# Fitting a helical minibinder to a bacterial TIR domain protein

This site asks a binder to cover a largely nonpolar helix face, including a tryptophan, while also meeting the charged side chains and backbone groups along its edges. The target is a TIR domain-containing protein from Micrococcaceae, and the binder is a 78-residue helical miniprotein. All structures and outcomes here are computed predictions, untested by experiment.

Target sequence: MQRIFLSHQSDDKPIVRQVQSELLLMGAEPFFDELSILNGEIIPGRIEDALETVNVFVLFWSATAAKSDWVKVERQAAWAKFRADEQGFLVVMLDDTPLPETLAYKKYIKADTEEAREIIAREILGLQHGARLIKAVQNTLETWGIDVAFNEGYGPYAGCPSCGAGTPEIEEFVVPDPTRETTYGYIRCTKCKWSGGGGEVSSY

Starting binder: GERRRRLLESVRRQVREILDEVRALADGHPDEAAAYLRLLEQAVLRLKKKLTPEEVADIRRIMEPFYAEADEIIDEAR

Backbone model:
Amino acid sequence: MQRIFLSHQSDDKPIVRQVQSELLLMGAEPFFDELSILNGEIIPGRIEDALETVNVFVLFWSATAAKSDWVKVERQAAWAKFRADEQGFLVVMLDDTPLPETLAYKKYIKADTEEAREIIAREILGLQHGARLIKAVQNTLETWGIDVAFNEGYGPYAGCPSCGAGTPEIEEFVVPDPTRETTYGYIRCTKCKWSGGGGEVSSY
Amino acid sequence: GERRRRLLESVRRQVREILDEVRALADGHPDEAAAYLRLLEQAVLRLKKKLTPEEVADIRRIMEPFYAEADEIIDEAR
Repeated sequence: MQRIFLSHQSDDKPIVRQVQSELLLMGAEPFFDELSILNGEIIPGRIEDALETVNVFVLFWSATAAKSDWVKVERQAAWAKFRADEQGFLVVMLDDTPLPETLAYKKYIKADTEEAREIIAREILGLQHGARLIKAVQNTLETWGIDVAFNEGYGPYAGCPSCGAGTPEIEEFVVPDPTRETTYGYIRCTKCKWSGGGGEVSSY
Repeated sequence: GERRRRLLESVRRQVREILDEVRALADGHPDEAAAYLRLLEQAVLRLKKKLTPEEVADIRRIMEPFYAEADEIIDEAR
């Protein structure tokens, strides 16, 4: 069960309530603490207690959230808990307001259109399930003593799927397409000549 | 031996965990789940190169039904 803390400024509450409802329908346990419990008072122990029981802190970021002292208290407490856990702190960008530098490297969901806002809950849970699957696979590979590499045009790989050669035997290459003004990335096996890929690459 | 039994138990436990996460991710993100299964398939090939023929047969016995179930889950979600 995913326990999810939904940190937001009150002006953003309508969209956060929608996300809360969708998370509940999808089997998650969103924590949507009303400011009325904390109204007129900052209760630091209660924030830390709530964070002790959650798996994920989600920061809904907007111009109004950026100016909120209460949102700042919440994100600072969550930062202290999740700074080493890249998957425990997510940002939902409700507009183009810049993130503080301490948060600029966190994964985020861009939700500045109505279409993007309709799928926030699914994106939150997809990122969490994807992170769990990645972690489960990585832990398995580590137990087996198998390294993982990454190629922008192919994705993650652990070797040749045809012959089982290791990652040092995999060569990376690119194919430019001047007609489309794009470049495609590939990998190939130097032992058996298998190749794969075809995704667009941003760096060549 | 006992080392072989520990390896097979480890493999069974880990693929059950991975199957649960594939089931959860495939609902909404089936192509992403498929990408991580490809990674696991590559790793199994590498693992098999470190094993005796008997161990390879045992691993295949565990992995084949796992891949079949995982592929079915992903295909149904697409």

Each variant is made from the template, the best design so far, which is initially the starting binder. Substitutions are always in the binder, and the residues a binder position contacts are the target's.

## 1. Positions 14 and 42

The substitutions are Q to D at position 14 and Q to L at position 42. Q14, on helix 1, touches T140 and hydrogen bonds to W144. Q42, on helix 2, lies against Y157, A158 and P161 and hydrogen bonds to Y154 and the A158 backbone.

The variant is predicted to bind far more weakly, with no reliable placement on the target. Leucine cannot make glutamine's side-chain hydrogen bonds, a plausible cost, though the aspartate may also contribute.

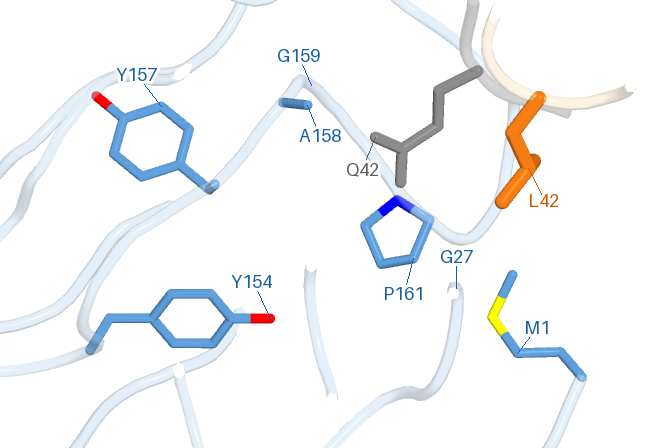
Q to L at position 42, with the old side chain gray, the new one orange, and target residues including Y154, A158 and P161 blue. Each close-up shows one of several predicted models, with close polar atoms joined by dashes; the text goes by what most predictions agree on, which may be fewer bonds.

## 2. Positions 39 and 43

Helix 2 receives L to A at position 39 and A to H at position 43. L39 nestles among V137, L141, V148 and P156 through A158, while A43 faces L141, W144 and I146.

Predicted binding is much worse, and no clear complex emerges. Alanine probably leaves a hydrophobic hollow unfilled, while histidine may crowd a space suited to a methyl group.

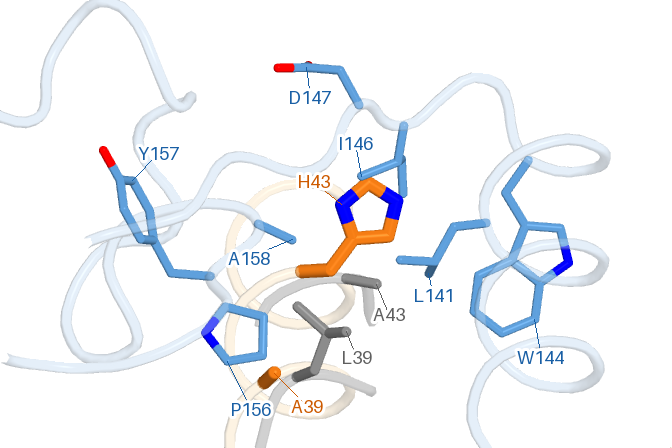
L to A at position 39 and A to H at position 43, overlaid on the template pose near target L141, W144 and P156.

## 3. Positions 25 and 45

This variant carries L to I at position 25 and L to F at position 45. L25 touches G126, H129 and G130, and L45 rests on P161 and G164.

It is predicted to bind far worse, and its placement is uncertain. Both substitutions stay hydrophobic, so shape is the likelier problem: close approach to glycines may leave little room for altered branching or a ring.

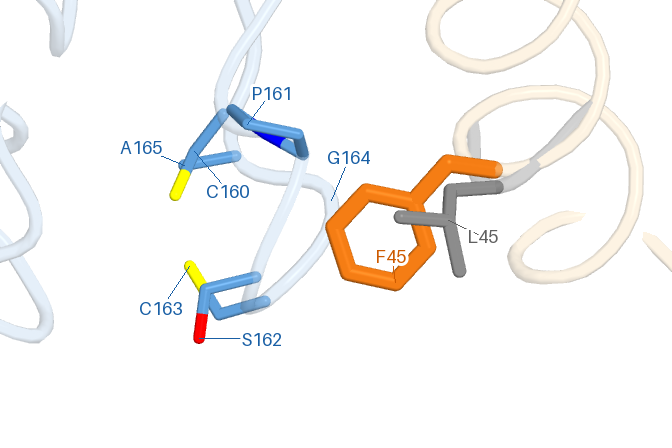
L to F at position 45, overlaid on the template pose beside target P161 and G164.

## 4. Positions 21 and 40

E to G at position 21 accompanies L to Q at position 40. E21 lies along R132 and L133, and L40 contacts W144.

Much weaker binding is predicted, without a dependable pose. Glycine may destabilize helix 1, and glutamine puts a polar amide where leucine covered the tryptophan.

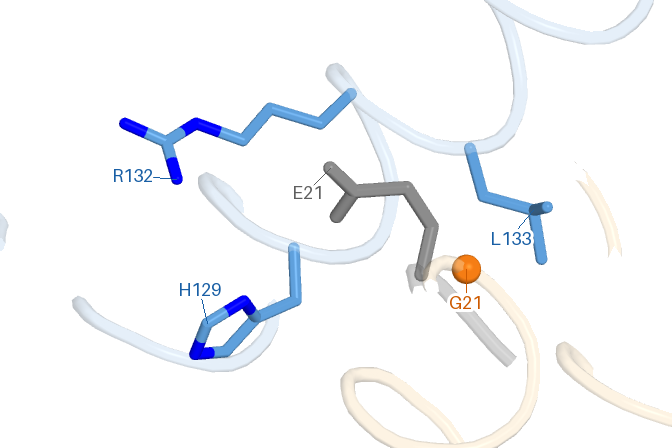
E to G at position 21, overlaid on the template pose near target R132 and L133.

## 5. Positions 21 and 38

Here E to K at position 21 is paired with R to M at position 38. E21 contacts R132 and L133, whereas R38 only grazes Y154.

The pair is predicted to bind worse, and its contacts are unresolved. Lysine could be repelled by target R132, although its effect cannot be separated from the methionine's.

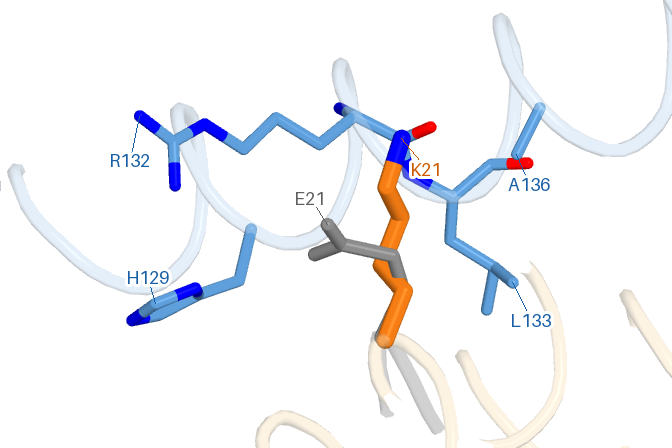
E to K at position 21, overlaid on the template pose near target H129, R132 and L133.

## 6. Positions 18 and 25

Helix 1 takes I to V at position 18 and L to K at position 25. I18 covers A136, V137 and T140, and L25 meets G126, H129 and G130.

This variant is predicted to bind more weakly. V18 keeps A136 and V137 but misses T140, and K25 lies against G130 and L133. Binder Q14 also loses its hydrogen bond to W144, and L39 its contact with V148, suggesting a looser fit overall.

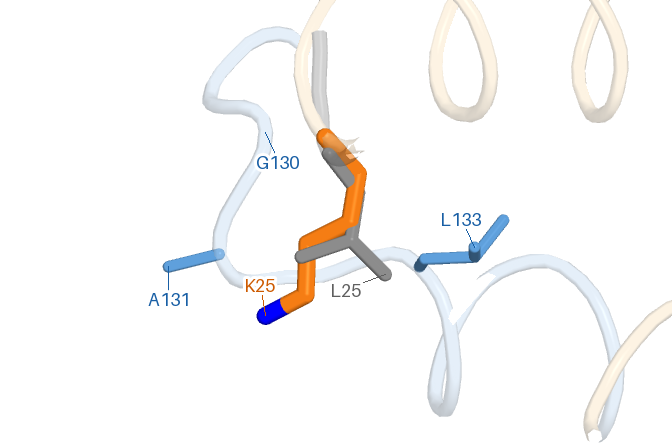
L to K at position 25 near target G130 and L133, with the template overlaid on the new pose.

## 7. Positions 44 and 46

The substitutions are V to F at position 44 and R to F at position 46. V44 touches W144. R46 contacts I146 and G166, forms a salt bridge with D147 and hydrogen bonds to the A158 backbone.

The prediction is far weaker binding, with no settled arrangement. Phenylalanine can replace neither of arginine's polar interactions, and a ring at position 44 may be too bulky.

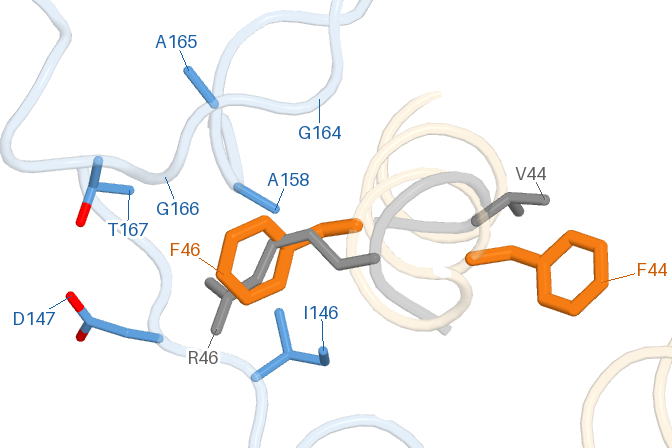
V to F at position 44 and R to F at position 46, with target I146, D147 and A158.

## 8. Positions 47 and 49

The loop after helix 2 receives L to F at position 47 and K to N at position 49. L47 leans on W144, and K49 on G164.

The variant is predicted to bind much worse and cannot be placed with confidence. Crowding near the tryptophan or a changed loop shape is possible, but these contacts do not settle the cause.

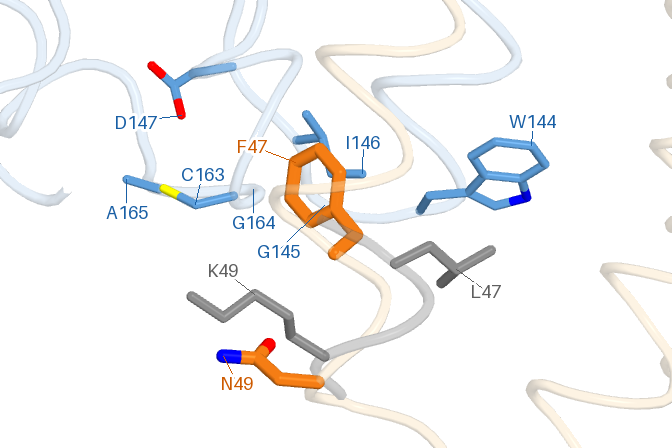
L to F at position 47 and K to N at position 49, overlaid on the template pose near target W144 and G164.

## 9. Positions 27 and 33

D to I at position 27 comes with A to V at position 33. D27, in a loop, has no consistent target contact, and A33, on helix 2, just brushes L133.

This variant is predicted to bind better and becomes the template. I27 still lacks a consistent partner and V33 still only brushes L133, so the contacts do not explain the gain.

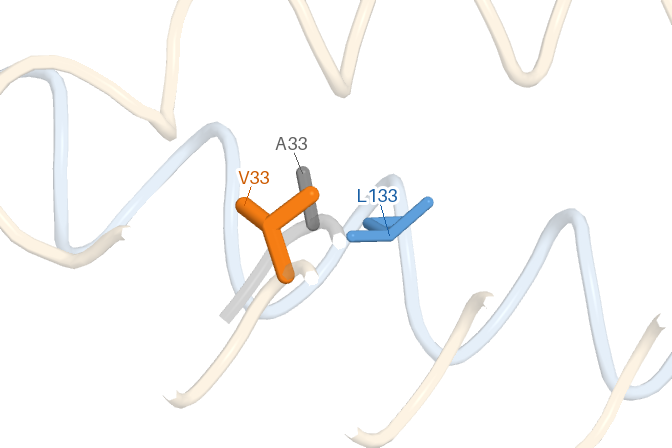
A to V at position 33 beside target L133.

## 10. Positions 18 and 32

This variant combines I to M at position 18 with E to H at position 32. In the template, I18 contacts A136 and V137, and E32 skims G130.

Predicted binding is far weaker, with no trustworthy pose. Taken with variant 6, this may mean that isoleucine's shape suits position 18 in this arrangement, but neither variant isolates it.

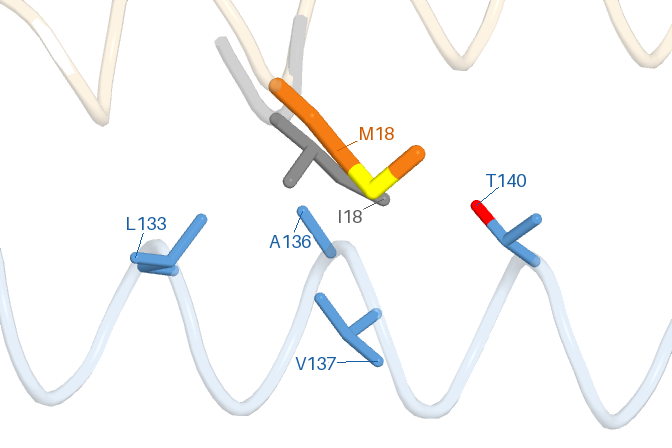
I to M at position 18 near target A136, V137 and T140.

## 11. Positions 36 and 39

Helix 2 takes Y to P at position 36 and L to F at position 39. Y36 covers L133 and I134, and L39 fills the hollow lined by V137, L141, V148 and P156 through A158.

The result is predicted to bind far worse, with no defined binding geometry. Proline probably disrupts the helix as well as removing an aromatic contact, and phenylalanine may overfill the hollow.

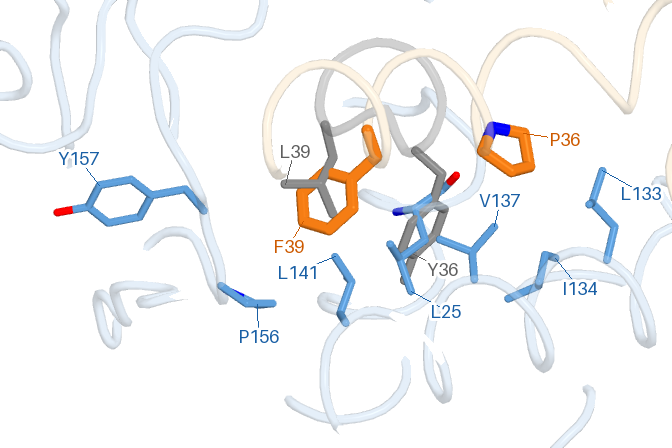
Y to P at position 36 and L to F at position 39, with target L133, I134, L141 and P156.

## 12. Position 10

The single substitution is S to R at position 10, where serine on helix 1 makes only glancing contact with T143.

The variant is predicted to bind more tightly, and R10 joins I27 and V33 in the template. Arginine also scarcely reaches T143, while binder Q42 gains a contact with G159. The benefit belongs to this substitution, but its mechanism is unclear and may be indirect.

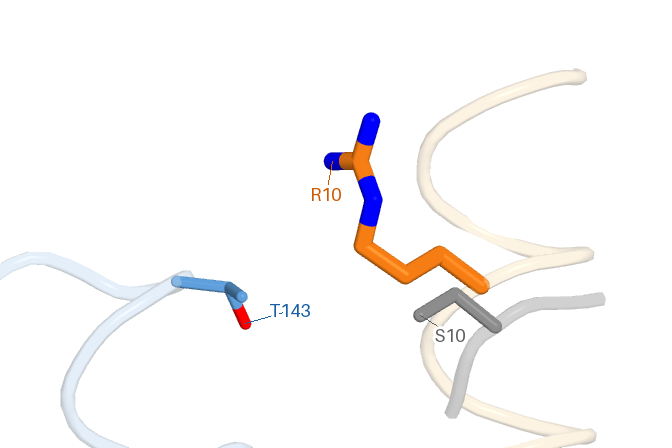
S to R at position 10 beside target T143.

## 13. Positions 24 and 27

A to F at position 24 is paired with I to M at position 27. A24 touches H129, and in the current template I27 reaches R122.

Much worse binding is predicted. F24 contacts L125 as well as H129, and binder L40 gains V137, but M27 has no stable partner and binder Q42 loses its packing against Y157, A158 and G159. The ring may gain local contact at the expense of how helix 2 sits.

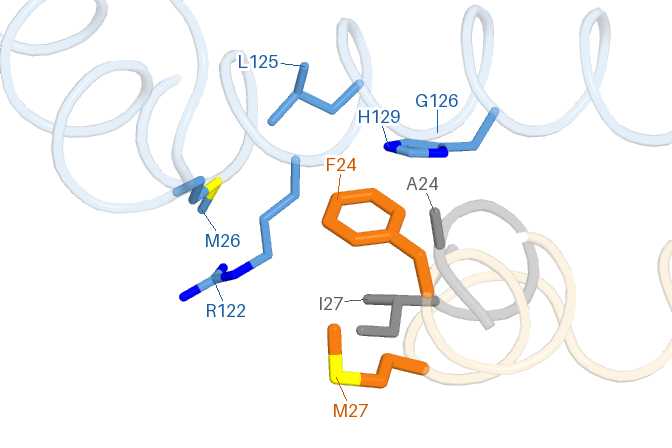
A to F at position 24 and I to M at position 27, with target R122, L125 and H129.

## 14. Positions 46 and 47

The substitutions are R to D at position 46 and L to M at position 47. R46 pairs with D147, bonds to the A158 backbone and touches I146 and G166, while L47 contacts W144.

The variant is predicted to bind far more weakly, and its pose is uncertain. As in variant 7, arginine's polar bonds become impossible, and aspartate may additionally repel target D147.

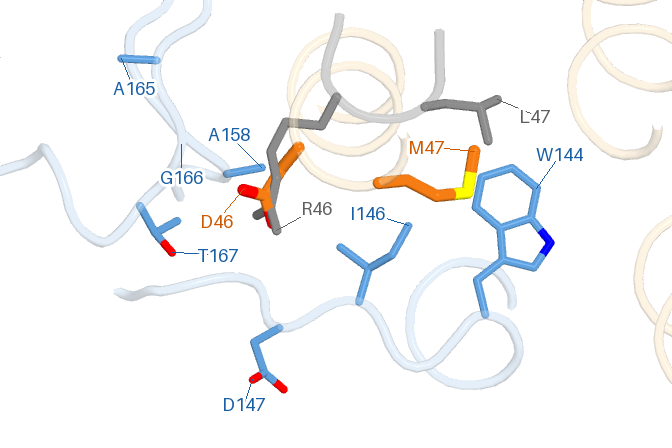
R to D at position 46 and L to M at position 47, with target W144, D147 and A158.

## 15. Positions 14 and 29

Q to E at position 14 accompanies H to D at position 29. Q14 touches T140 and hydrogen bonds to T143 and W144, and H29, in a loop, rests on G126.

This variant is predicted to bind more tightly and becomes the template. Neither new residue holds a target contact, and the binder shifts. Binder I18 leaves A136 and V137, I27 meets H129, E32 meets I134, and G28 forms a backbone-to-backbone hydrogen bond with G126. The gain probably comes from this rearrangement, which cannot be assigned to either substitution alone.

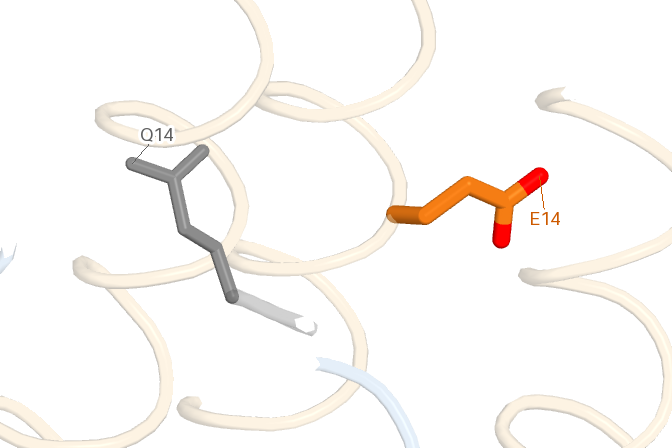
Q to E at position 14, with the template overlaid on the new pose and no target residue close enough to draw.

## 16. Position 45

The substitution is L to R at position 45, where leucine rests on P161.

Predicted binding is much worse, with no convincing placement. A long, charged side chain probably covers the proline ring poorly. Together with variant 3, this suggests a preference for a medium-sized aliphatic residue.

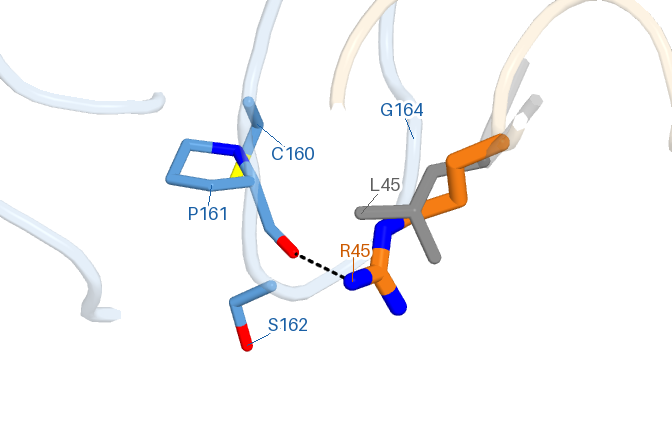
L to R at position 45 near target P161 and G164.

## The resulting design

The best design is variant 15, which is predicted to bind far better than the start. It carries S to R at position 10, Q to E at position 14, D to I at position 27, H to D at position 29 and A to V at position 33.

Final binder: GERRRRLLERVRREVREILDEVRALAIGDPDEVAAYLRLLEQAVLRLKKKLTPEEVADIRRIMEPFYAEADEIIDEAR

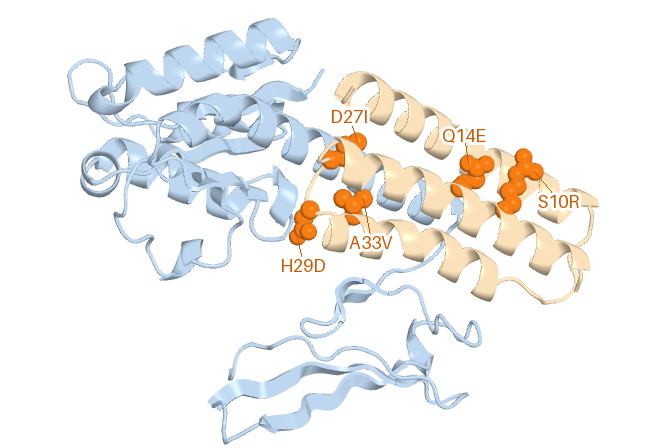
The final complex, with the target pale blue, the binder pale orange and side chains that differ from the start as orange spheres.

## What this target wants

The predictions favor a binder anchored by helix 2. In the confidently modelled final interface, Y36 and L40 cover the target helix between I134 and L141, L39 sits among L141, V148, P156 and Y157, A43 and V44 meet W144, and L45 covers P161. These positions appear to need closely fitted, largely nonpolar side chains, with a small one at 43. Beside them, Q42 hydrogen bonds to the backbone of A158 and G159, and R46 pairs with D147.

The favored pose uses helix 3 where the start used helix 1. Binder I59, I62 and M63 gather around W144, F66 spans L133 to T140, and E69, E72 and E76 form salt bridges with R132. No variant alters these positions, so their roles rest on the modelled structure alone.

The predictions disfavor arginine at binder position 45 most directly. Paired substitutions also caution against resizing L39, removing the polar groups of Q42 or R46, adding rings at snug contacts, and putting proline or glycine in helices. The predicted gains come from positions with little target contact or from a shift in pose, so each substitution is best judged across the whole interface.